Scientist: The target is a stress responsive alpha/beta barrel protein from Sphingobacteriaceae, possibly one domain of it: MNKELLHSVLFWLDPALPAEEVENFKGFFEELEKIPTVKKLQFGRAASTGERAVVDNSFTYSMVATFASLEDHDSYQEDDLHHRAIEKYSKYWTKVVVHDMLVI

The starting design is an 89-residue minibinder: QSELERQLEELLRQVQQFGAGPRASEQLQEQIRLTLYDLRQGRMSEYMARVYLRGFQEVHQRHLLADARDGKPGRAGLEAAAAALQRQQ

Structure prediction before any mutation:
């Protein structure tokens, strides 16, 4: 059985950005979800959950993209839309953290 | 060492020497270091490393412009920061 892959990315946007530009960053995810191998893409802002030491809600946006396979994820990473979205939006962030999970 | 590696190293030195902004500056430096590492290890294409370099440059220029404004430099200082940002676009 092929295992799905969840591609989880946390973005810290530059605090020097105006609030309008922080809102415009949603466009990055809207472009990424057009890529053919993306099965599902969810994104949002950090939630106001507990302030425990194990909770890191200091990021600005998070996204989780679901792929049907590792091959579909690799295709997404090499897609021209992916490259163009990064070219347009990479100037928005100062930190990115990626966690990739094979669903069992 | 490629020209791209030299550009990333030079930008890293510029960001380090600038020293403004506590957390965002440190985050930018680390992202540049991670990009350099991936490029040197053959784990990132030169095309993508150039894309990230352009983004890092724009972040750095935004920080220069913001600092000039917050530090209340003379008009010449503000114009220099704005001109540097203009040249990168």
């Amino acid at each position: 059985m092929n295992k799905e892959l969840l591609h989880s990315v946390l973005f810290w946007l530059d605090p020097a950005l105006p609030a309008e530009e922080v809102e415009n960053f949603k466009g990055f995810f809207e472009e990424l979800e057009k890529i053919p191998t993306v099965k599902k893409l969810q994104f949002g802002r950090a939630a106001s959950t507990g302030e425990r030491a194990v909770v890191d809600n200091s990021f600005t946006y998070s996204m989780v993209a679901t792929f049907a396979s590792l091959e579909d994820h690799d295709s997404y990473q090499e897609d021209d839309l992916h490259h163009r979205a990064i070219e347009k939006y990479s100037k928005y962030w100062t930190k990115v953290v990626v966690h990739d999970m094979l669903v069992i | 060492q490629s020209e791209l590696e030299r550009q990333l190293e030079e930008l890293l030195r510029q960001v380090q020497q600038f020293g403004a902004g506590p957390r965002a500056s440190e985050q930018l430096q680390e992202q540049i270091r991670l990009t350099l590492y991936d490029l040197r290890q053959g784990r990132m294409s030169e095309y993508m490393a150039r894309v990230y370099l352009r983004g890092f440059q724009e972040v750095h220029q935004r920080h220069l412009l913001a600092d000039a404004r917050d530090g209340k430099p003379g008009r010449a200082g503000l114009e220099a920061a704005a001109a540097a940002l203009q040249r990168q676009q």

How does it sit?

Colleague: Every structure and change in binding here is a computed prediction, unconfirmed by measurement. On the binder's second helix, Ala24 rests against the target's Pro15, while Gln27 and Gln31 lie over strand residues Thr94 and Lys95, with Gln27 hydrogen-bonding to Thr94.

The binder's third helix follows a target helix. Its Tyr47, Met48, Val51 and Tyr52 cover the target's His83, Ile86 and Glu87. Its Arg54 forms a salt bridge with Glu87, and Glu58 forms one with Lys91, which Val59 also touches. Farther along, binder Arg62 and His63 hold Asp14 in a target loop.

Scientist: What happens with Q31R, M48L, V51E and E58M?

Colleague: That variant ranks far worse, and the model cannot place it reliably. Binder Arg31 would bring positive charge toward the target's Lys95, Glu51 would bring negative charge toward Glu87, and Met58 cannot form a salt bridge with Lys91. Any of these could contribute.

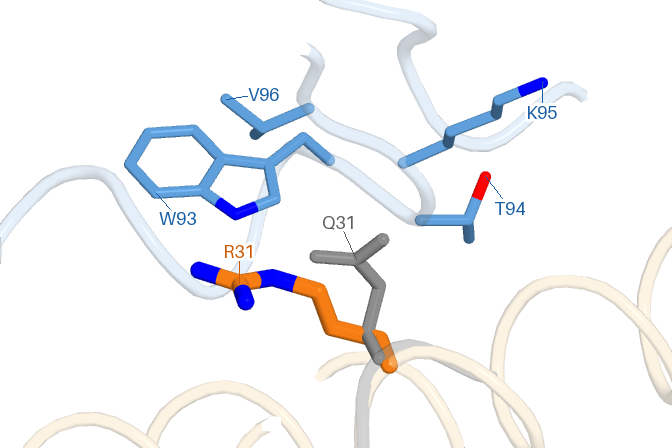
Q31R laid onto the earlier pose near target Thr94 and Lys95, with the old side chain gray, the new one orange and target residues blue. Only one of the repeated predictions is pictured each time, with dashes for its possible hydrogen bonds; the text goes by what most predictions agree on, which may be fewer bonds.

Scientist: And F18Q, A24S and L85A?

Colleague: The ranking is about level, so the starting design stays. Binder positions 18 and 85 have no consistent contact with the target. Ser24, still small, keeps alanine's contact with Pro15 and also reaches Thr94, to no evident benefit.

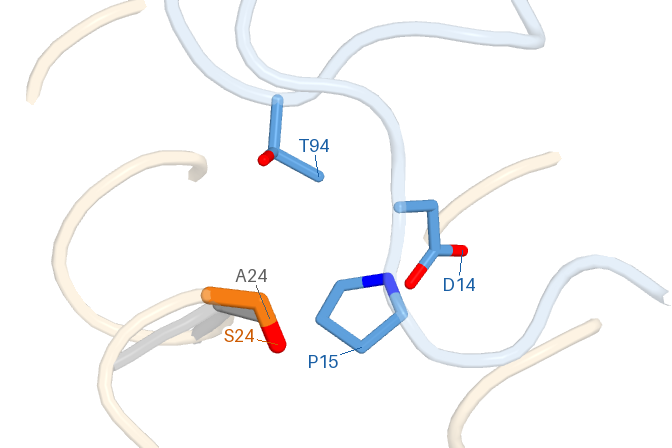
A24S beside target Asp14, Pro15 and Thr94.

Scientist: What about Q27E, Q31F and Y52R?

Colleague: By the model, it is far less likely to bind. No dependable pose emerges, so I can only infer why. Both binder glutamines over the target's strand are replaced, and a charged arginine takes the place of the ring against hydrophobic Ile86.

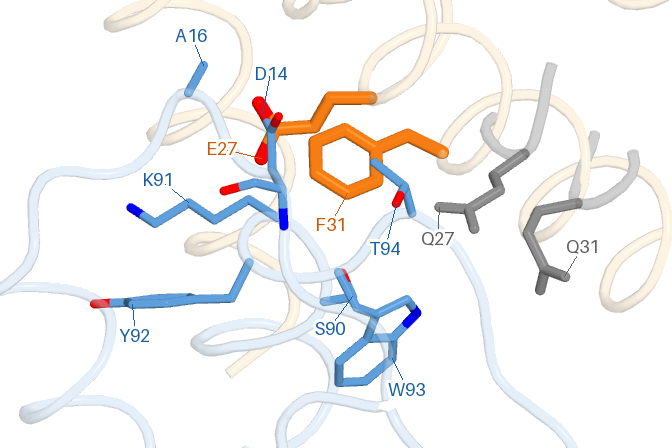
Q31F and Q27E laid onto the earlier pose near target Trp93 and Thr94.

Scientist: Suppose we take Y47L, E58D, V59G and H63N.

Colleague: It ranks far worse, with its placement uncertain. Every swap shrinks a side chain that touched the target, at His83, Lys91 or Asp14. Glycine at 59 may also loosen the binder's helix.

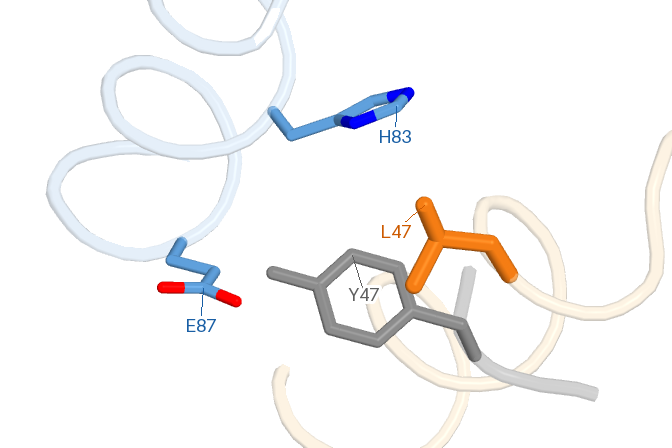
Y47L near target His83 and Glu87.

Scientist: How do A24I, Y47I and R62H fare?

Colleague: They rank far worse, and the model finds no convincing arrangement. Binder Arg62 formed a salt bridge with the target's Asp14, lay against Ala16 and Leu17, and hydrogen-bonded to the Lys91 backbone. Histidine, shorter and mostly neutral, probably cannot do all that, though the other swaps may matter too.

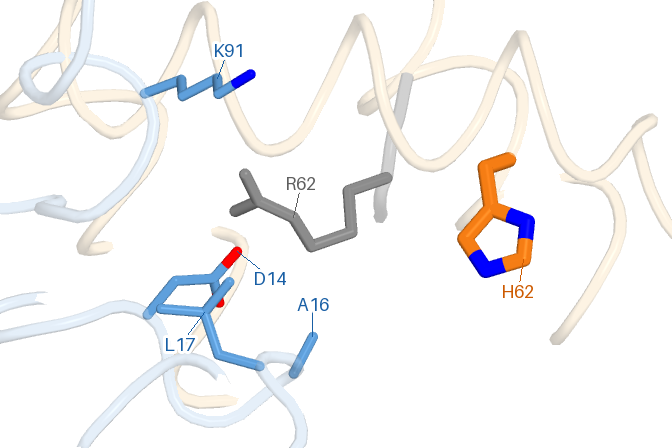
R62H laid onto the earlier pose near target Asp14, Ala16, Leu17 and Lys91.

Scientist: Next are V51I, F56Q, Q61K and A83E.

Colleague: This variant is more likely to bind, by the model, and becomes the best design so far, with all four swaps carried forward. Binder Ile51 meets the target's Ile86 and Glu87 as valine did, and its extra carbon may fill the space better. The other three make no regular target contact, but could affect the binder's own fold, so credit stays with the set. The gain comes although binder Glu58 loses its salt bridge to Lys91.

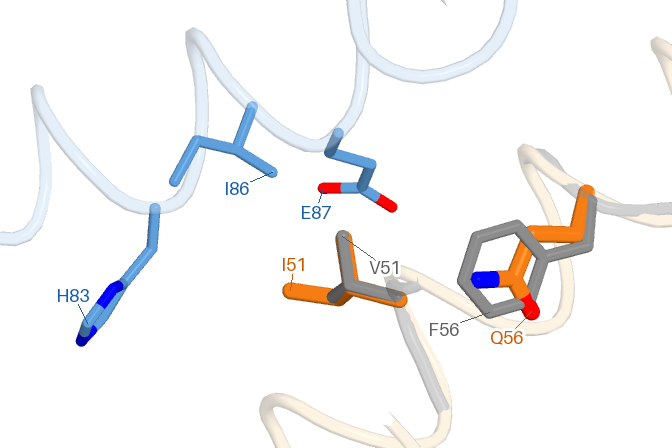
V51I and F56Q with target His83, Ile86 and Glu87.

Scientist: From there, what do Q31T, Y47F, R54K and E58A do?

Colleague: The ranking hardly moves, and they are not kept. Binder Thr31 trades glutamine's contact with the target's Thr94 and Lys95 for a hydrogen bond to the Thr94 backbone. Phe47 still meets His83, and Ala58 still meets Lys91, suggesting that the tyrosine hydroxyl and glutamate charge are dispensable. Lys54 only grazes Glu87, as arginine does in the current best design.

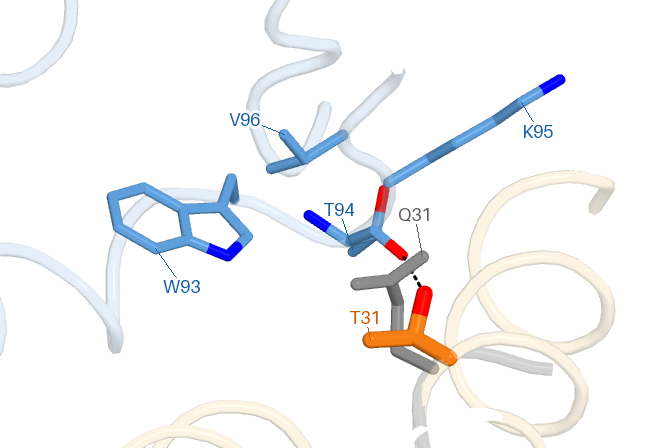
Q31T beside target Thr94, Lys95 and Val96.

Scientist: What of R23A, Q27F, I51M and Y52K?

Colleague: That combination ranks far worse and has no trustworthy pose. Binder Arg23 only brushed the target's Trp12 and Ser58. Likelier causes are Phe27, which cannot make glutamine's side-chain hydrogen bond to Thr94, and the flexible Met51 and charged Lys52 facing Ile86.

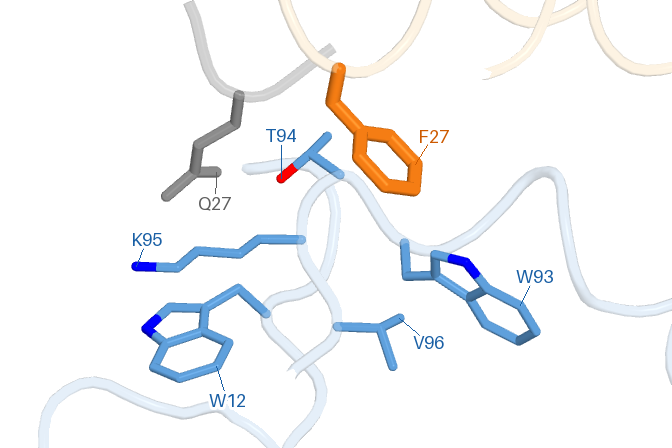
Q27F near target Trp12, Thr94 and Lys95.

Scientist: And I51L, Y52A and E58N?

Colleague: The model makes it far less likely to bind and cannot settle on a placement. Binder Leu51 branches differently from isoleucine, and Ala52 removes a large ring, so together they may leave the target's Ile86 poorly covered. Asn58 seems less suspect, since alanine is tolerated there.

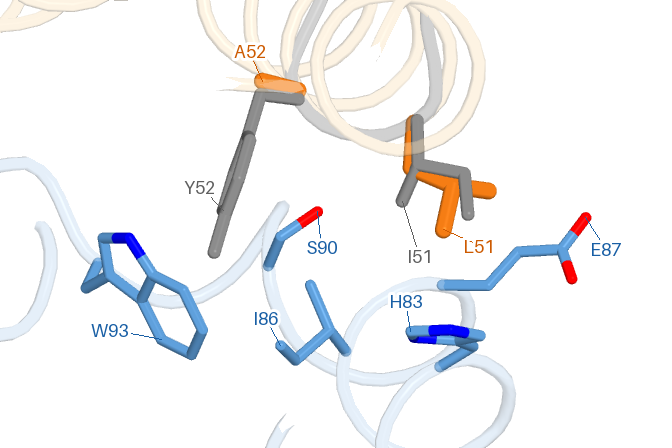
I51L and Y52A laid onto the earlier pose near target Ile86, Glu87 and Trp93.

Scientist: Then M48N, R62N and H63F?

Colleague: These rank far worse, without a reliable pose. Binder Asn62 lacks the charge and Phe63 the hydrogen-bonding atoms that engaged the target's Asp14. Asn48 also replaces a greasy side chain beside His83 and Ile86 with a short polar one, so both ends of the helix may suffer.

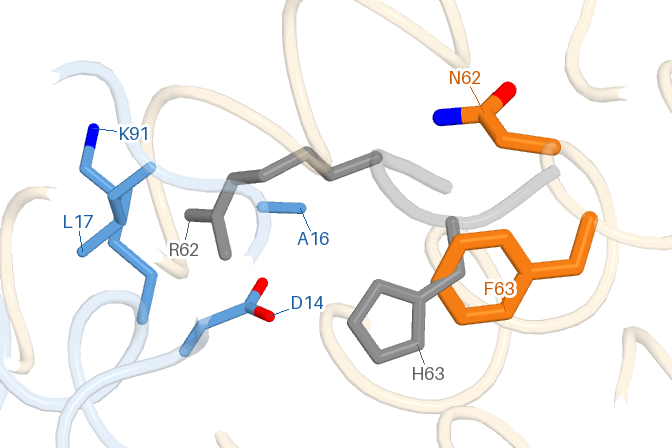
R62N and H63F laid onto the earlier pose near target Asp14, Ala16, Leu17 and Lys91.

Scientist: Where do Q31S, M48Y and I51E land?

Colleague: They rank far worse than the best design so far. The binder shifts, and its Tyr48 adds hydrogen bonds to the target's His82 and Gln77 backbone. But Glu51 sits close to Glu87, probably repelling it, and Ser31 only skims the strand. Binder Gln27, Tyr52 and Arg62 lose their packing against Thr94, Ile86 and Ala16, respectively. New hydrogen bonds need not make up for a disturbed fit.

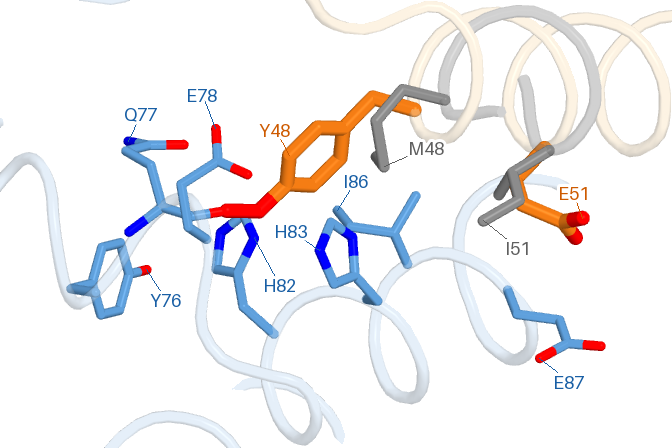
M48Y and I51E among target Gln77, His82, His83, Ile86 and Glu87.

Scientist: How about G21D, A66V and D67L?

Colleague: This one ranks better and is now the best design so far, so all three carry forward. In a binder loop, Asp21 reaches the target's Pro15, which glycine did not, and it may also steady that loop. On the third helix, Val66 gains a faint touch with Ala16, while Leu67 has no persistent target contact. Binder Gln31 gives up Thr94 but keeps Lys95. No swap is isolated as the cause.

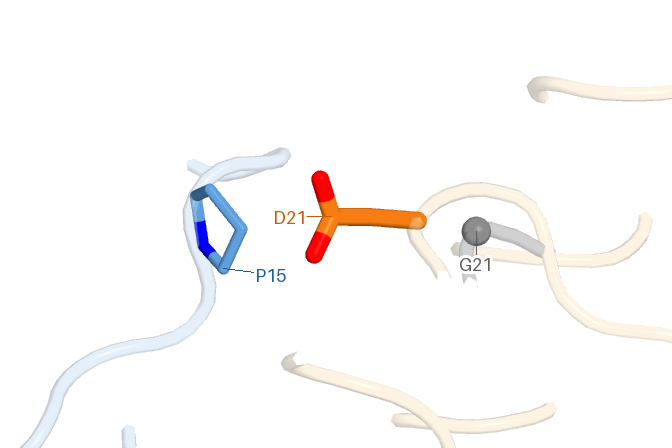
G21D beside target Pro15.

Scientist: What follows from R23H, L28Y and Y47W?

Colleague: The variant is far less likely to bind, by the model. Binder Trp47 still meets the target's His83, and His23 loses arginine's light contacts. Tyr28 presses against Thr94, which leucine only brushed, while Gln27 stops packing there. Crowding is possible, but the contacts do not clearly explain so large a drop.

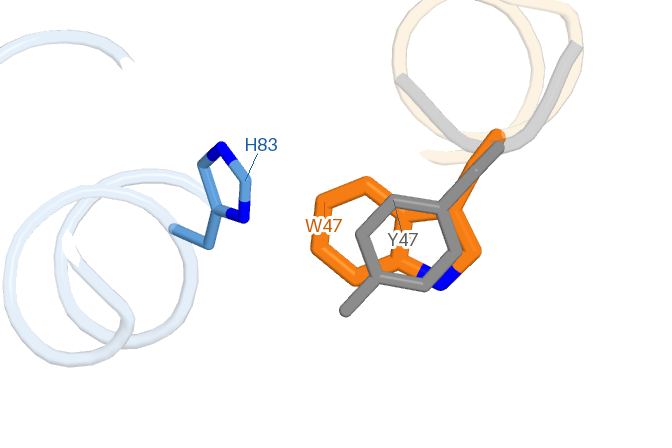
Y47W beside target His83.

Scientist: Take Q31L, Y52K and R54K.

Colleague: They rank far worse, and the pose is unresolved. Binder Arg54 has a salt bridge to the target's Glu87 in the current best design, which lysine might weaken, although that swap was tolerated earlier. Leu31 removes a polar group beside Lys95. I most suspect Lys52, again putting charge next to Ile86.

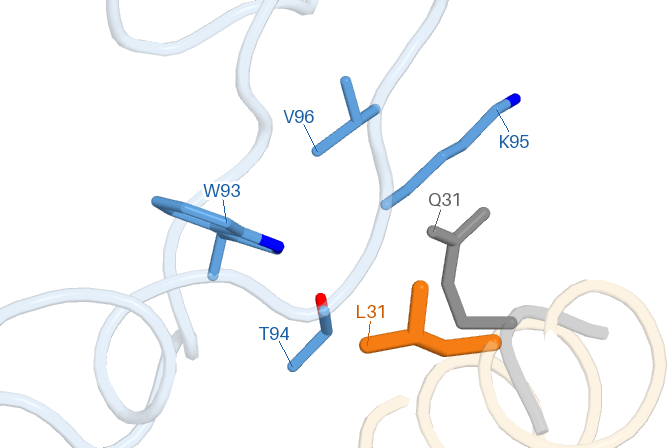
Q31L near target Thr94 and Lys95.

Scientist: And A24M, Q31M, I51Y and V59I?

Colleague: The result ranks far worse. Binder Met31 and Ile59 both add contact with the target's Thr94, but Met24 only grazes Pro15, where alanine sat closely. Tyr51 hydrogen-bonds to Arg84 and Ser90 yet leaves Ile86, and binder Arg54 loses its salt bridge to Glu87. The larger side chains at 24 and 51 may simply fit badly.

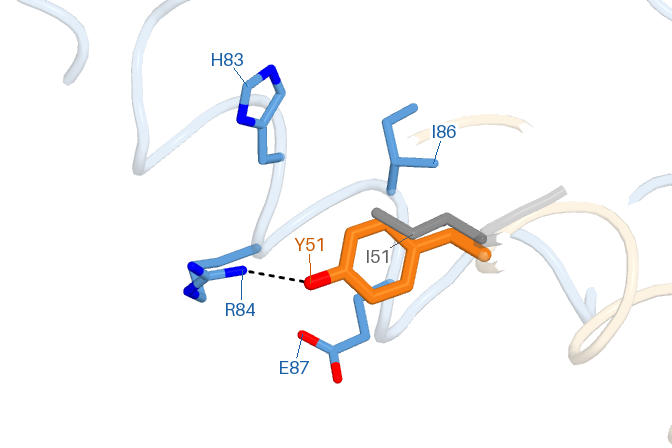
I51Y among target His83, Arg84, Ile86 and Glu87.

Scientist: What do R23H, Q27V, G55Y and R62Y give?

Colleague: They give a design far less likely to bind, by the model, with no credible placement. Binder Val27 lacks the group that hydrogen-bonded to the target's Thr94, and Tyr62 cannot form a salt bridge with Asp14. Gly55 lay just within reach of Ser90 and Lys91, so a tyrosine there may push the helices apart.

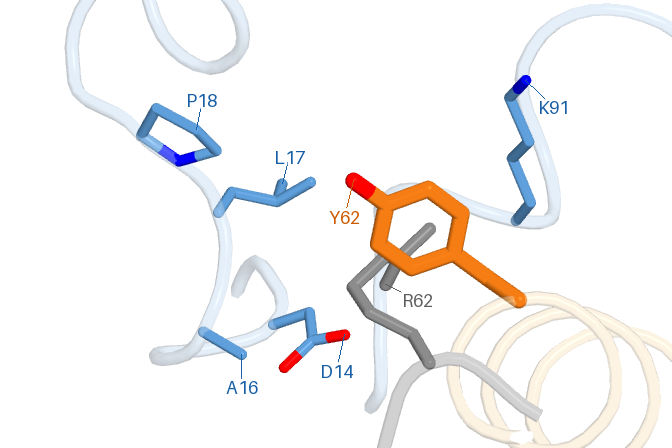
R62Y near target Asp14, Ala16, Leu17 and Lys91.

Scientist: What about Q7R, Y52M and R87A?

Colleague: It ranks about the same, so the best design so far stands. Binder positions 7 and 87 do not consistently touch the target. Met52 only brushes Ile86 and Trp93, looser than tyrosine's contact with Ile86, but a sizeable hydrophobic side chain appears to suffice.

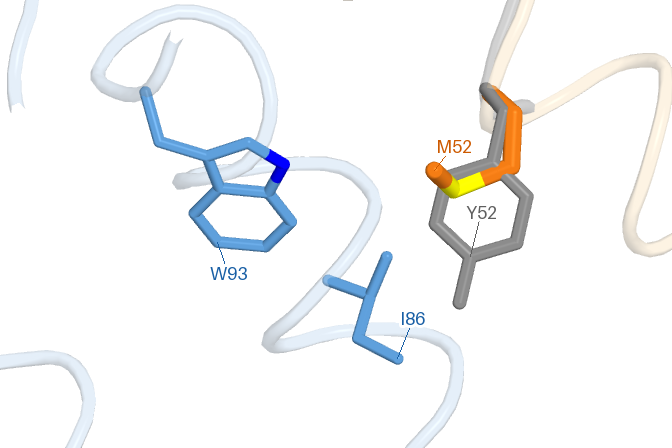
Y52M beside target Ile86 and Trp93.

Scientist: And I51P, Y52F and V66A?

Colleague: The ranking is essentially unchanged, and they are not adopted. Binder Phe52 lies against the target's Ile86 and Trp93. Proline often disrupts helices, yet Pro51 keeps Ile86 and Glu87, adds His83 and makes a backbone hydrogen bond to Ser90. These gains may offset the loss of binder Met48's contact with His83, Arg54's salt bridge and Val66's touch on Ala16.

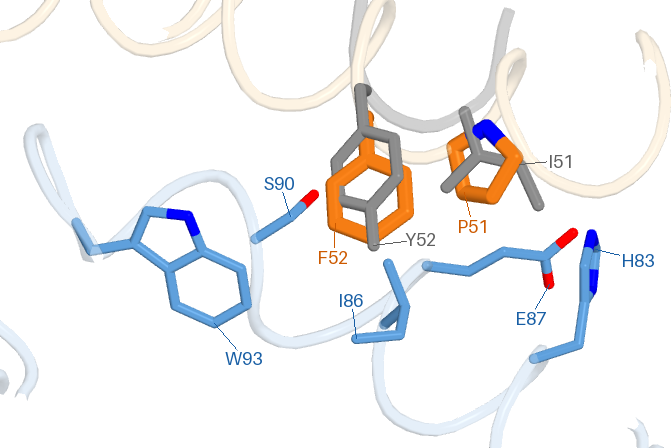
I51P and Y52F with target His83, Ile86, Glu87, Ser90 and Trp93.

Scientist: Which design is best overall?

Colleague: The one carrying V51I, F56Q, Q61K, A83E, G21D, A66V and D67L. It ranks far better than the start, and its predicted interface is confident.

Its sequence is: QSELERQLEELLRQVQQFGADPRASEQLQEQIRLTLYDLRQGRMSEYMARIYLRGQQEVHKRHLLVLARDGKPGRAGLEAAAEALQRQQ

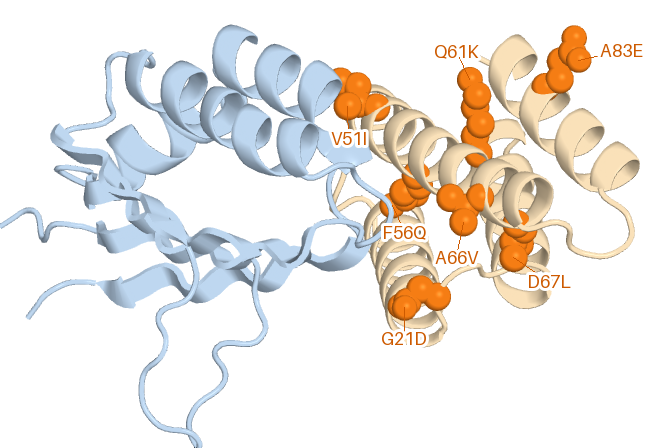
The whole final complex, with the target pale blue, the binder pale orange and side chains that differ from the start as orange spheres.

Scientist: So what does this target want from a binder?

Colleague: The predictions favor covering three areas, though the swaps come in groups, so each position's preference is an inference.

Along the target's His83, Ile86 and Glu87, they favor hydrophobic binder side chains: tyrosine or phenylalanine at 47, methionine at 48, compact isoleucine at 51, and tyrosine, phenylalanine or methionine at 52. Arg54 supplies a partner for Glu87, and Val59 rests against Lys91, where a salt bridge from 58 appears optional.

At the target's Asp14 loop, they favor keeping binder Arg62 and His63 for charge pairing and hydrogen bonding, with a small residue at 24 and perhaps Asp21 against Pro15. Over the Thr94 and Lys95 strand, they favor Gln27, with glutamine or threonine at 31.

They disfavor variants that put glutamate or tyrosine at binder position 51, a positive charge or alanine at 52, or bulk at 24 or 55, as well as those that replace Gln27 or Arg62.